Design review of a minibinder against Paenibacillus 1,4-dihydroxy-6-naphthoate synthase

A glutamate in a surface loop is the most distinctive residue of this site on 1,4-dihydroxy-6-naphthoate synthase, because the 92-residue minibinder holds it through backbone hydrogen bonds. Every structure and binding outcome here is a computed prediction, with no affinity measurement behind it.

Target sequence: MVKPNLFCKVFIDTEIHQDELLHLINSEISGEVNKLEITNSTLIIEIRKNVEFDSVRSENLSDGFLFYKYYLEIEPFSEVVERDYIKAVADLLKKLWESNIGAVAACDFEDLLPRNSR

Starting binder: RNFLSFERDGNRIIISASEEFEPYVRELFLNDGDDEDVEELTEETRAFLEEVFAEVENRDEIRSVRSQLARIFGGTGLGKLALQVKNEALAQ

That glutamate is the target's Glu52, which meets the start of binder helix 4. The rest of this helix lies against the target's Asp63 and Phe67, while helix 3 reaches Phe7, Phe65 and Asp108, and helix 1 faces Lys9, Arg48 and Glu73. Each candidate makes replacements in the baseline, the best binder so far, and is compared with it.

1. E22N+K80E. The binder's Glu22 pairs with the target's Lys9 and hydrogen-bonds to Tyr71, while Lys80 bonds to Glu52 through its backbone and lies against Phe67 and the like-charged Arg57. Predicted affinity is essentially unchanged, so the baseline stays. Glu80 forms a salt bridge with Arg57, but Asn22 only grazes Lys9, and the gain and loss may cancel.

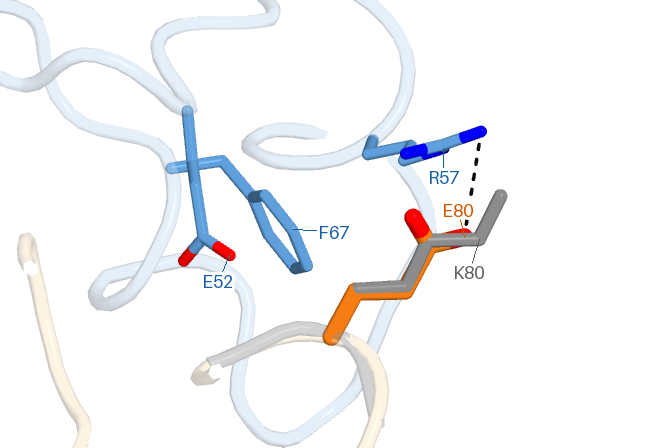
K80E is shown with target Glu52, Arg57 and Phe67; close-ups have the old side chain in gray, the new one in orange and target residues in blue. Here and below, any dashes link polar atoms that lie close in one sampled model; the text goes by what most predictions agree on, which may be fewer bonds.

2. R71P+L78T. The binder's Arg71 rests on the target's Phe7, pairs with Asp108 and makes a backbone hydrogen bond to Lys9; Leu78 only brushes Glu52. Predicted binding is far weaker, and no reliable pose emerges. Proline cannot supply the salt bridge and probably distorts helix 3, although Thr78 may contribute.

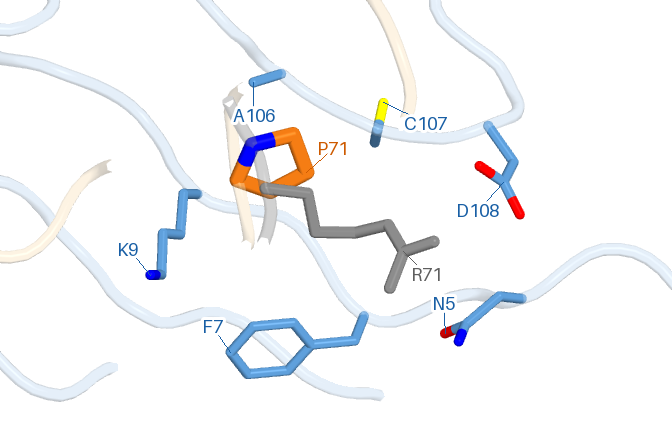
R71P is overlaid on the earlier pose, near target Phe7, Lys9 and Asp108.

3. R26W+K80Q. The binder's Arg26 lies against the target's Arg48 and pairs with Glu73, and Lys80 sits by Arg57 and Phe67. Predicted affinity decreases. Gln80 hydrogen-bonds to Arg57, but Trp26 finds no lasting contact and the binder's Glu22 loses its bridge to Lys9. Losing these helix 1 charge pairs plausibly outweighs the new bond.

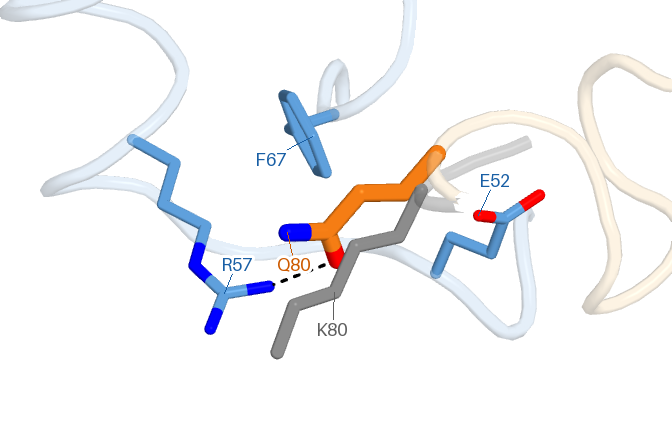
K80Q is shown with target Glu52, Arg57 and Phe67.

4. L30E+K80L. The binder's Leu30 touches the target's Val51, and Lys80 places its charge beside Arg57. Predicted binding is stronger, and both replacements enter the baseline. Glu30 still touches Val51, Leu80 keeps the Glu52 and Phe67 contacts, and the binder's Leu83 now also reaches Leu61 and Ser62. Leucine probably suits the aromatic surface while removing repulsion from Arg57, though the two replacements are not tested separately.

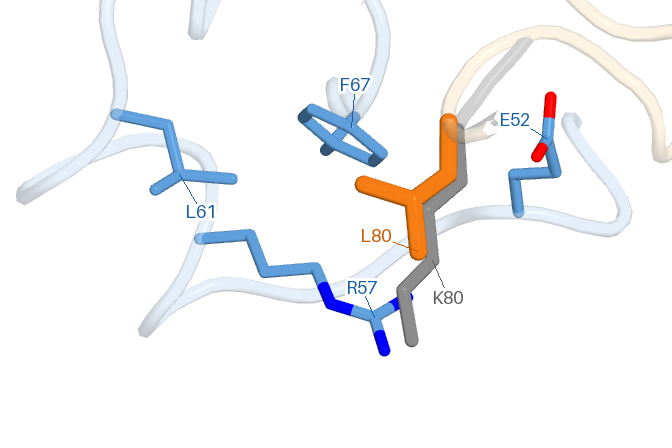
K80L is shown with target Glu52, Arg57, Leu61 and Phe67.

5. F73W+G77Y. The binder's Phe73 and Gly77 lie at the edge of contact with the target's Glu52, and Gly77 also skims Val51. Predicted affinity drops sharply, leaving no dependable pose. Larger rings may crowd the loop leading into helix 4, or that loop may need glycine's flexibility.

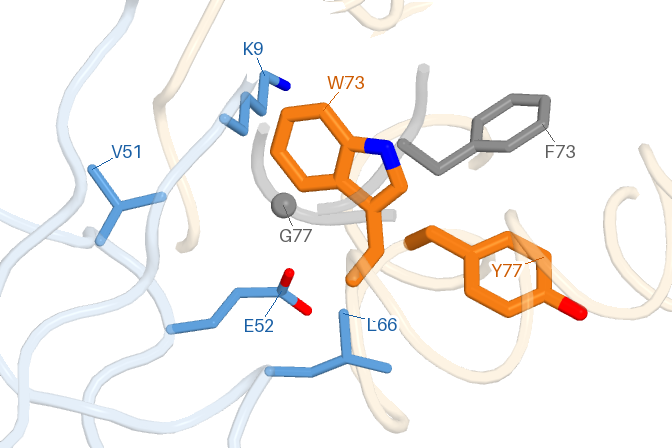
F73W+G77Y is overlaid on the earlier pose, near target Lys9, Val51, Glu52 and Leu66.

6. E30D+G75R+L83S. The binder's Glu30 touches the target's Val51, Gly75 makes a backbone bond to Tyr71, and Leu83 nestles among Leu61, Ser62, Asp63 and Phe67. The model predicts much weaker binding and cannot place the binder with confidence. Serine is probably too small and polar for that patch, and arginine may not fit the loop, but the effects cannot be separated.

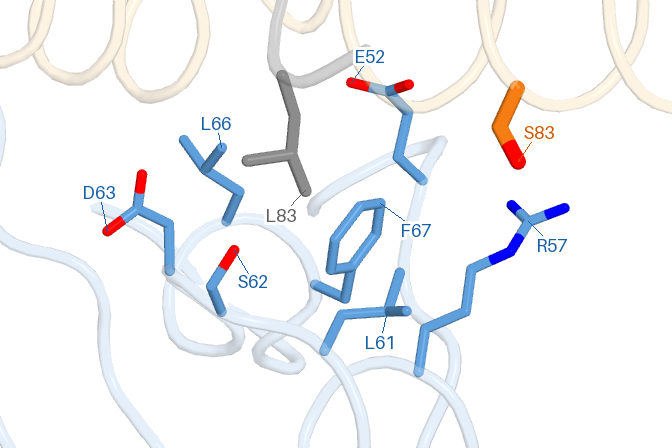
L83S is overlaid on the earlier pose, near target Leu61, Ser62, Asp63 and Phe67.

7. R71T+L83I. The binder's Arg71 spans the target's Asn5, Phe7, Lys9 and Asp108, while Leu83 covers the patch from Leu61 to Phe67. A large decrease in predicted affinity follows, with no trustworthy pose. Threonine lacks arginine's reach and charge, and isoleucine branches closer to the backbone than leucine, so either could disturb the fit.

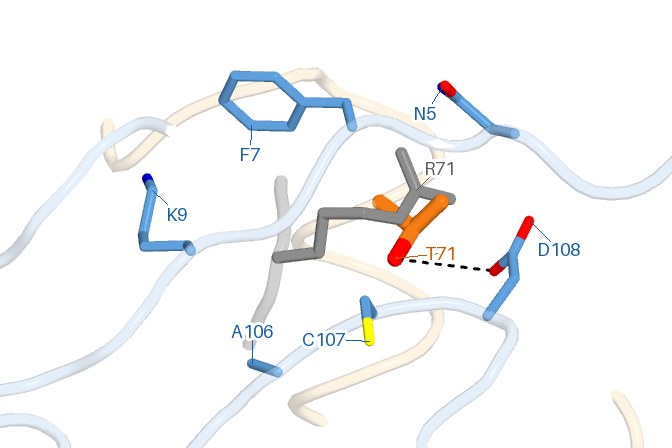
R71T is shown with target Phe7, Lys9 and Asp108.

8. R26Q+E30L. The binder's Arg26 pairs with the target's Glu73 near Arg48, and Glu30 touches Val51. Predicted binding holds level, and the baseline is kept. Gln26 hydrogen-bonds to Arg48 and Tyr71, perhaps offsetting the lost bridge, and Leu30 still meets Val51. Restoring leucine at no evident cost hints that K80L matters more in candidate 4.

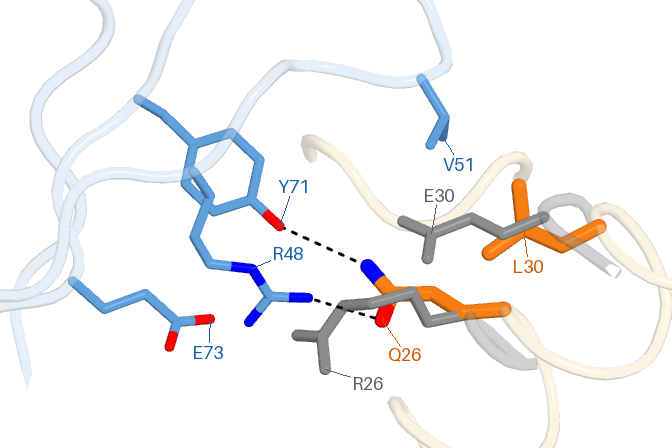
R26Q+E30L is shown with target Arg48, Val51, Tyr71 and Glu73.

9. G74N+G79N. The binder's Gly74 and Gly79 make backbone hydrogen bonds to the target's Lys9 and Glu52, respectively. Predicted affinity decreases steeply, and the pose becomes uncertain. The backbone approaches the target closely at both positions, which may leave too little room for asparagine.

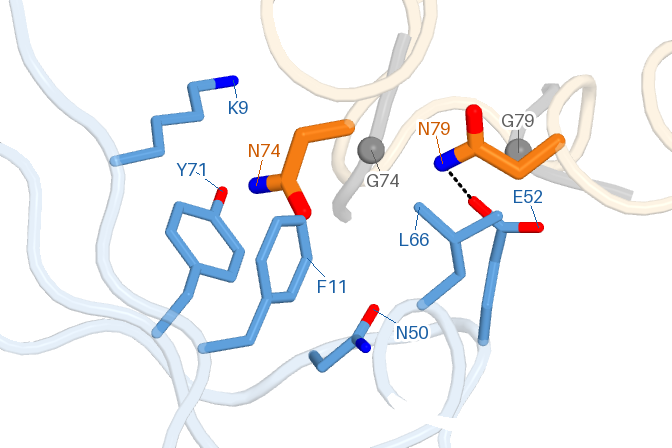
G74N+G79N is shown with target Lys9, Glu52, Leu66 and Tyr71.

10. E22I+R26Y+L83M. The binder's Glu22 and Arg26 pair with the target's Lys9 and Glu73, respectively, and Leu83 sits in the Leu61 to Phe67 patch. Predicted affinity stays about the same, so nothing is carried forward. Ile22 makes no stable contact and Met83 touches only Asp63, but Tyr26 lies against Arg48 and hydrogen-bonds to Tyr71 and Glu73. Tyrosine may be compensating, and flexible, nonpolar methionine may be a passable substitute for leucine.

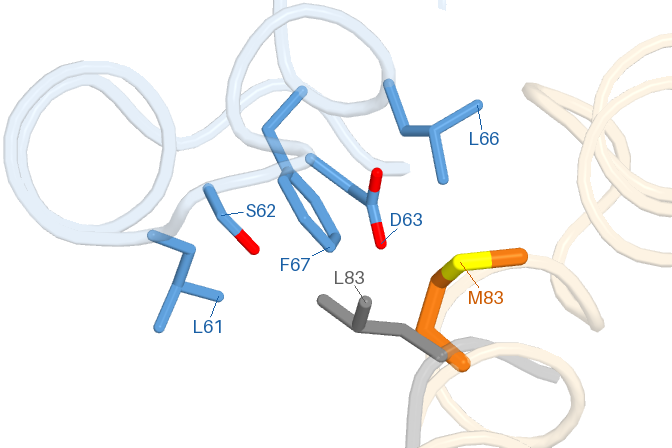
L83M is shown with target Leu61, Ser62, Asp63 and Phe67.

11. G75L+L83Y. The binder's Gly75 bonds through its backbone to the target's Tyr71, and Leu83 contacts Leu61, Ser62, Asp63 and Phe67. Binding is predicted to be far weaker, with no settled pose. Both replacements add bulk, and either the glycine-rich loop or the patch beneath position 83 may be unable to take it.

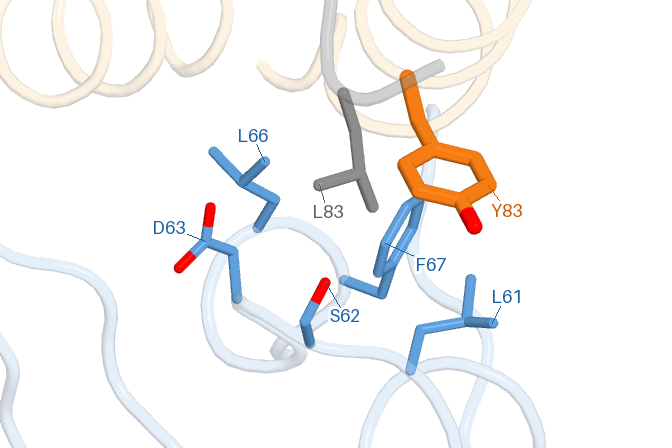
L83Y is overlaid on the earlier pose, near target Leu61, Asp63 and Phe67.

12. Q68N+R71Y. The binder's Gln68 only grazes the target's Asp108, whereas Arg71 pairs with it and lies across Asn5 and Phe7. Predicted affinity falls a long way, and no convincing pose is found. Like proline and threonine, tyrosine cannot form the salt bridge, which points to a need for arginine, though position 71 never changes alone.

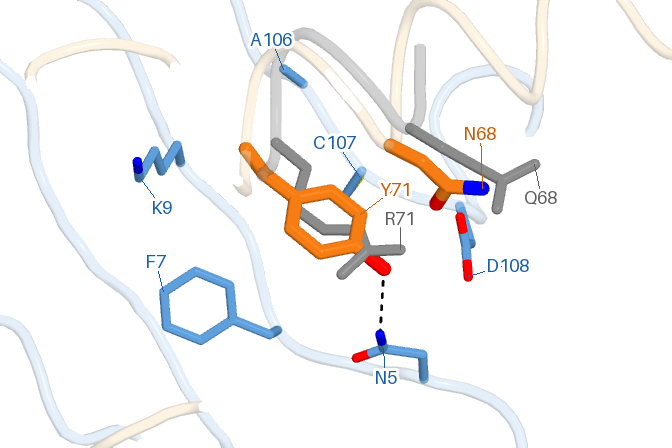
Q68N+R71Y is shown with target Asn5, Phe7 and Asp108.

13. E22K+G79A+K86Q. The binder's Glu22 pairs with the target's Lys9 but sits near the like-charged Glu73, Gly79 bonds to Glu52, and Lys86 pairs with Asp63. Predicted affinity increases, and all three replacements join the baseline. Lys22 bridges to Glu73, Ala79 keeps the backbone bond while touching Leu66, and Gln86 hydrogen-bonds to Asp63. The binder also gains a salt bridge from Glu30 to Arg48 and a backbone bond from Leu78 to Glu52. Better charge matching and a snug methyl group may both help.

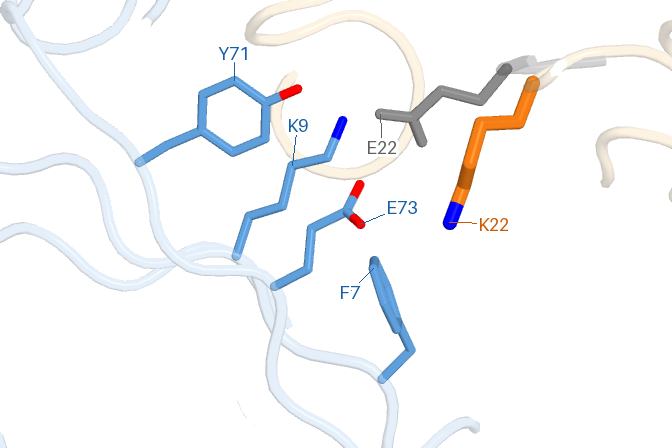
E22K is shown with target Lys9, Tyr71 and Glu73.

14. A79L+L80W. The binder's Ala79 and Leu80 both make backbone bonds to the target's Glu52, and touch Leu66 and Phe67, respectively. Predicted binding is much weaker. Leu79 adds packing against Glu52 and Phe67, but Trp80 has no lasting contact, and the binder's Leu83 loses Leu61 and Asp63. The extra bulk probably pushes helix 4 out of position.

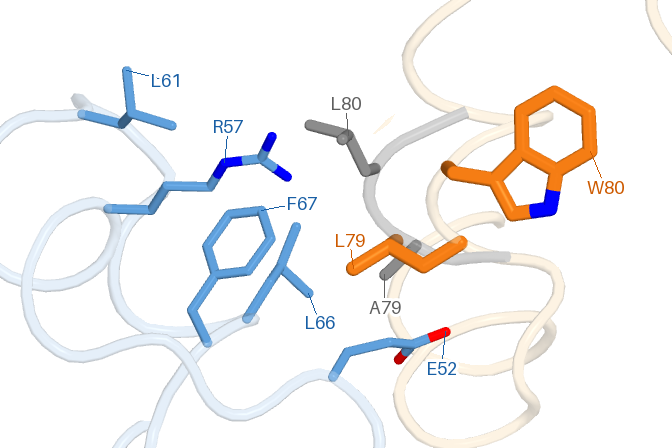
A79L+L80W is shown with target Glu52, Leu66 and Phe67.

15. F73A+L83I. The binder's Phe73 lightly touches the target's Lys9 and Glu52, and Leu83 fills the Leu61 to Phe67 patch. The result is a large drop in predicted affinity. Ile83 makes no consistent contact, and hydrogen bonds from binder Ser67, Leu80 and Gln86 to target Cys107, Glu52 and Asp63 disappear. Isoleucine may fit poorly, as in candidate 7, or Phe73 may be needed to support the binder's own fold.

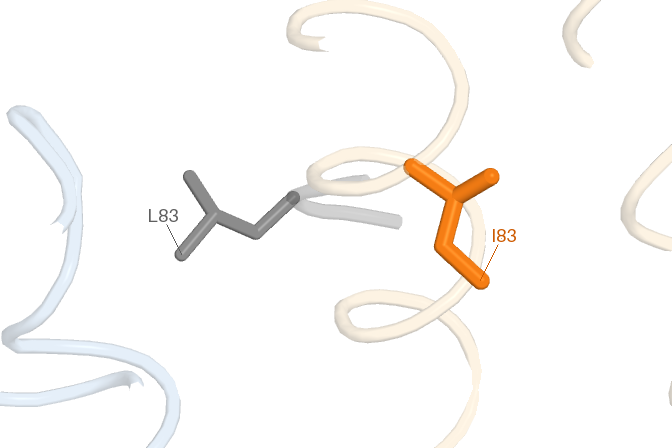
L83I is shown with the old binder overlaid on the new pose and no target residue near enough to draw.

16. R26W+A70D. The binder's Arg26 contacts the target's Arg48 and Glu73, and Ala70 rests on Phe65. Predicted binding weakens greatly, without a credible pose. Aspartate would bury a charge against a nonpolar surface, a likely penalty, although Trp26 also accompanies the weaker prediction in candidate 3.

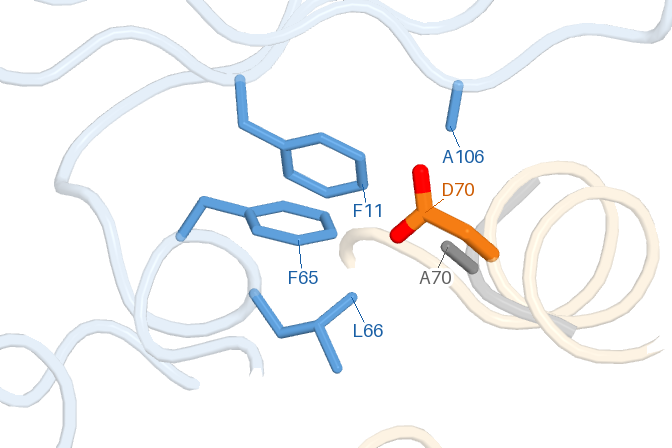
A70D is overlaid on the earlier pose, near target Phe11, Phe65, Leu66 and Ala106.

17. A70I+I72Y. The binder's Ala70 sits against the target's Phe65, while Ile72 only skims Lys9. Predicted affinity decreases greatly. Ile70 reaches Phe11, Leu66 and Ala106, and Tyr72 stays peripheral, but the binder's Ser67 loses its hydrogen bonds to Cys107 and Glu110. Even a nonpolar side chain may wedge helix 3 away if it is too large.

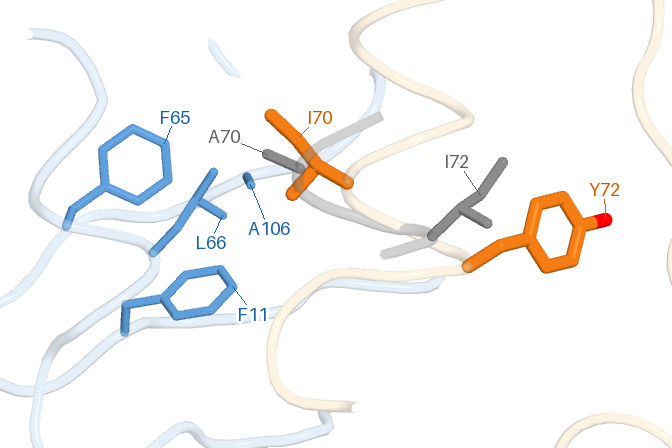
A70I+I72Y is shown with target Phe11, Phe65, Leu66 and Ala106.

18. K22Q+L83Q. The binder's Lys22 pairs with the target's Glu73, and Leu83 contacts Leu61, Ser62, Asp63 and Phe67. Predicted binding is weaker. Gln22 hydrogen-bonds to Lys9 instead, Gln83 retains only Leu61, and the bridge from binder Glu30 to Arg48 is lost. Reduced packing and lost charge pairs probably both contribute.

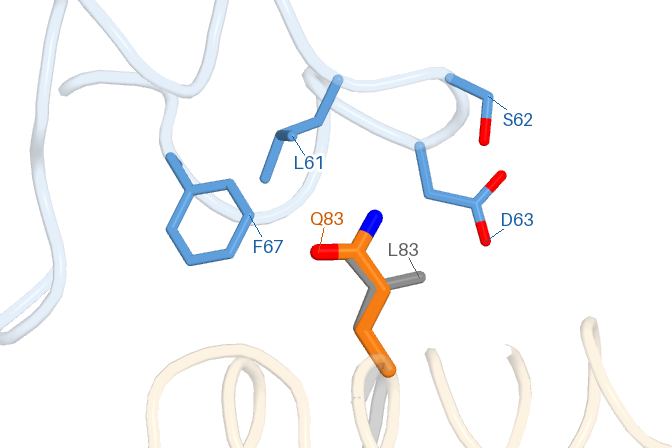
L83Q is shown with target Leu61, Ser62, Asp63 and Phe67.

The best design is candidate 13, which carries E22K+L30E+G79A+K80L+K86Q. Its modelled interface is confident, and its predicted binding is far stronger than the starting binder's.

Final binder: RNFLSFERDGNRIIISASEEFKPYVRELFENDGDDEDVEELTEETRAFLEEVFAEVENRDEIRSVRSQLARIFGGTGLALLALQVQNEALAQ

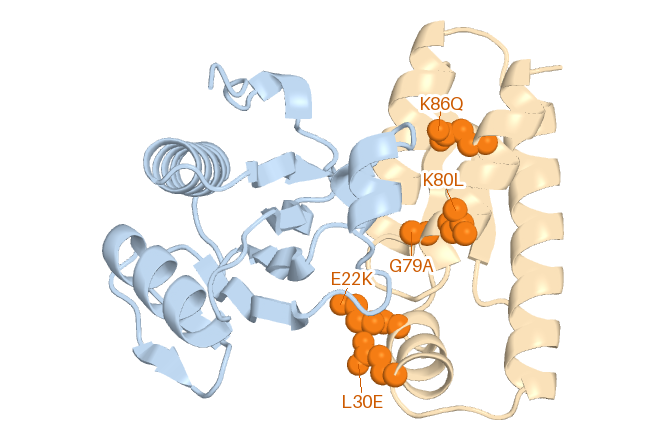
The final complex has the target in pale blue and the binder in pale orange, with side chains that differ from the start as orange spheres.

The predictions favor a binder that presents the backbone of positions 77 to 80 to the target's Glu52, with glycine kept at binder positions 74, 75 and 77. They favor alanine at 70 and 79, against the target's Phe65 and Leu66, and leucine at 80 and 83, over Phe67. The binder's Arg71 appears important for spanning Phe7 and Asp108, and its Ser67 supplies hydrogen bonds to Cys107 and Glu110.

The edges look more tolerant. Binder Lys22 and Arg26 complement the target's Glu73, Glu30 complements Arg48, and Gln86 bonds to Asp63, but glutamine or tyrosine at 26 also appears acceptable. Because replacements are only tested in groups, each preference is an inference. The predictions argue against bulk in the glycine-rich loop or at 70, 79 and 80, a charge at 70, tryptophan at 26, replacing Phe73 or Arg71, and polar, aromatic or beta-branched side chains at 83.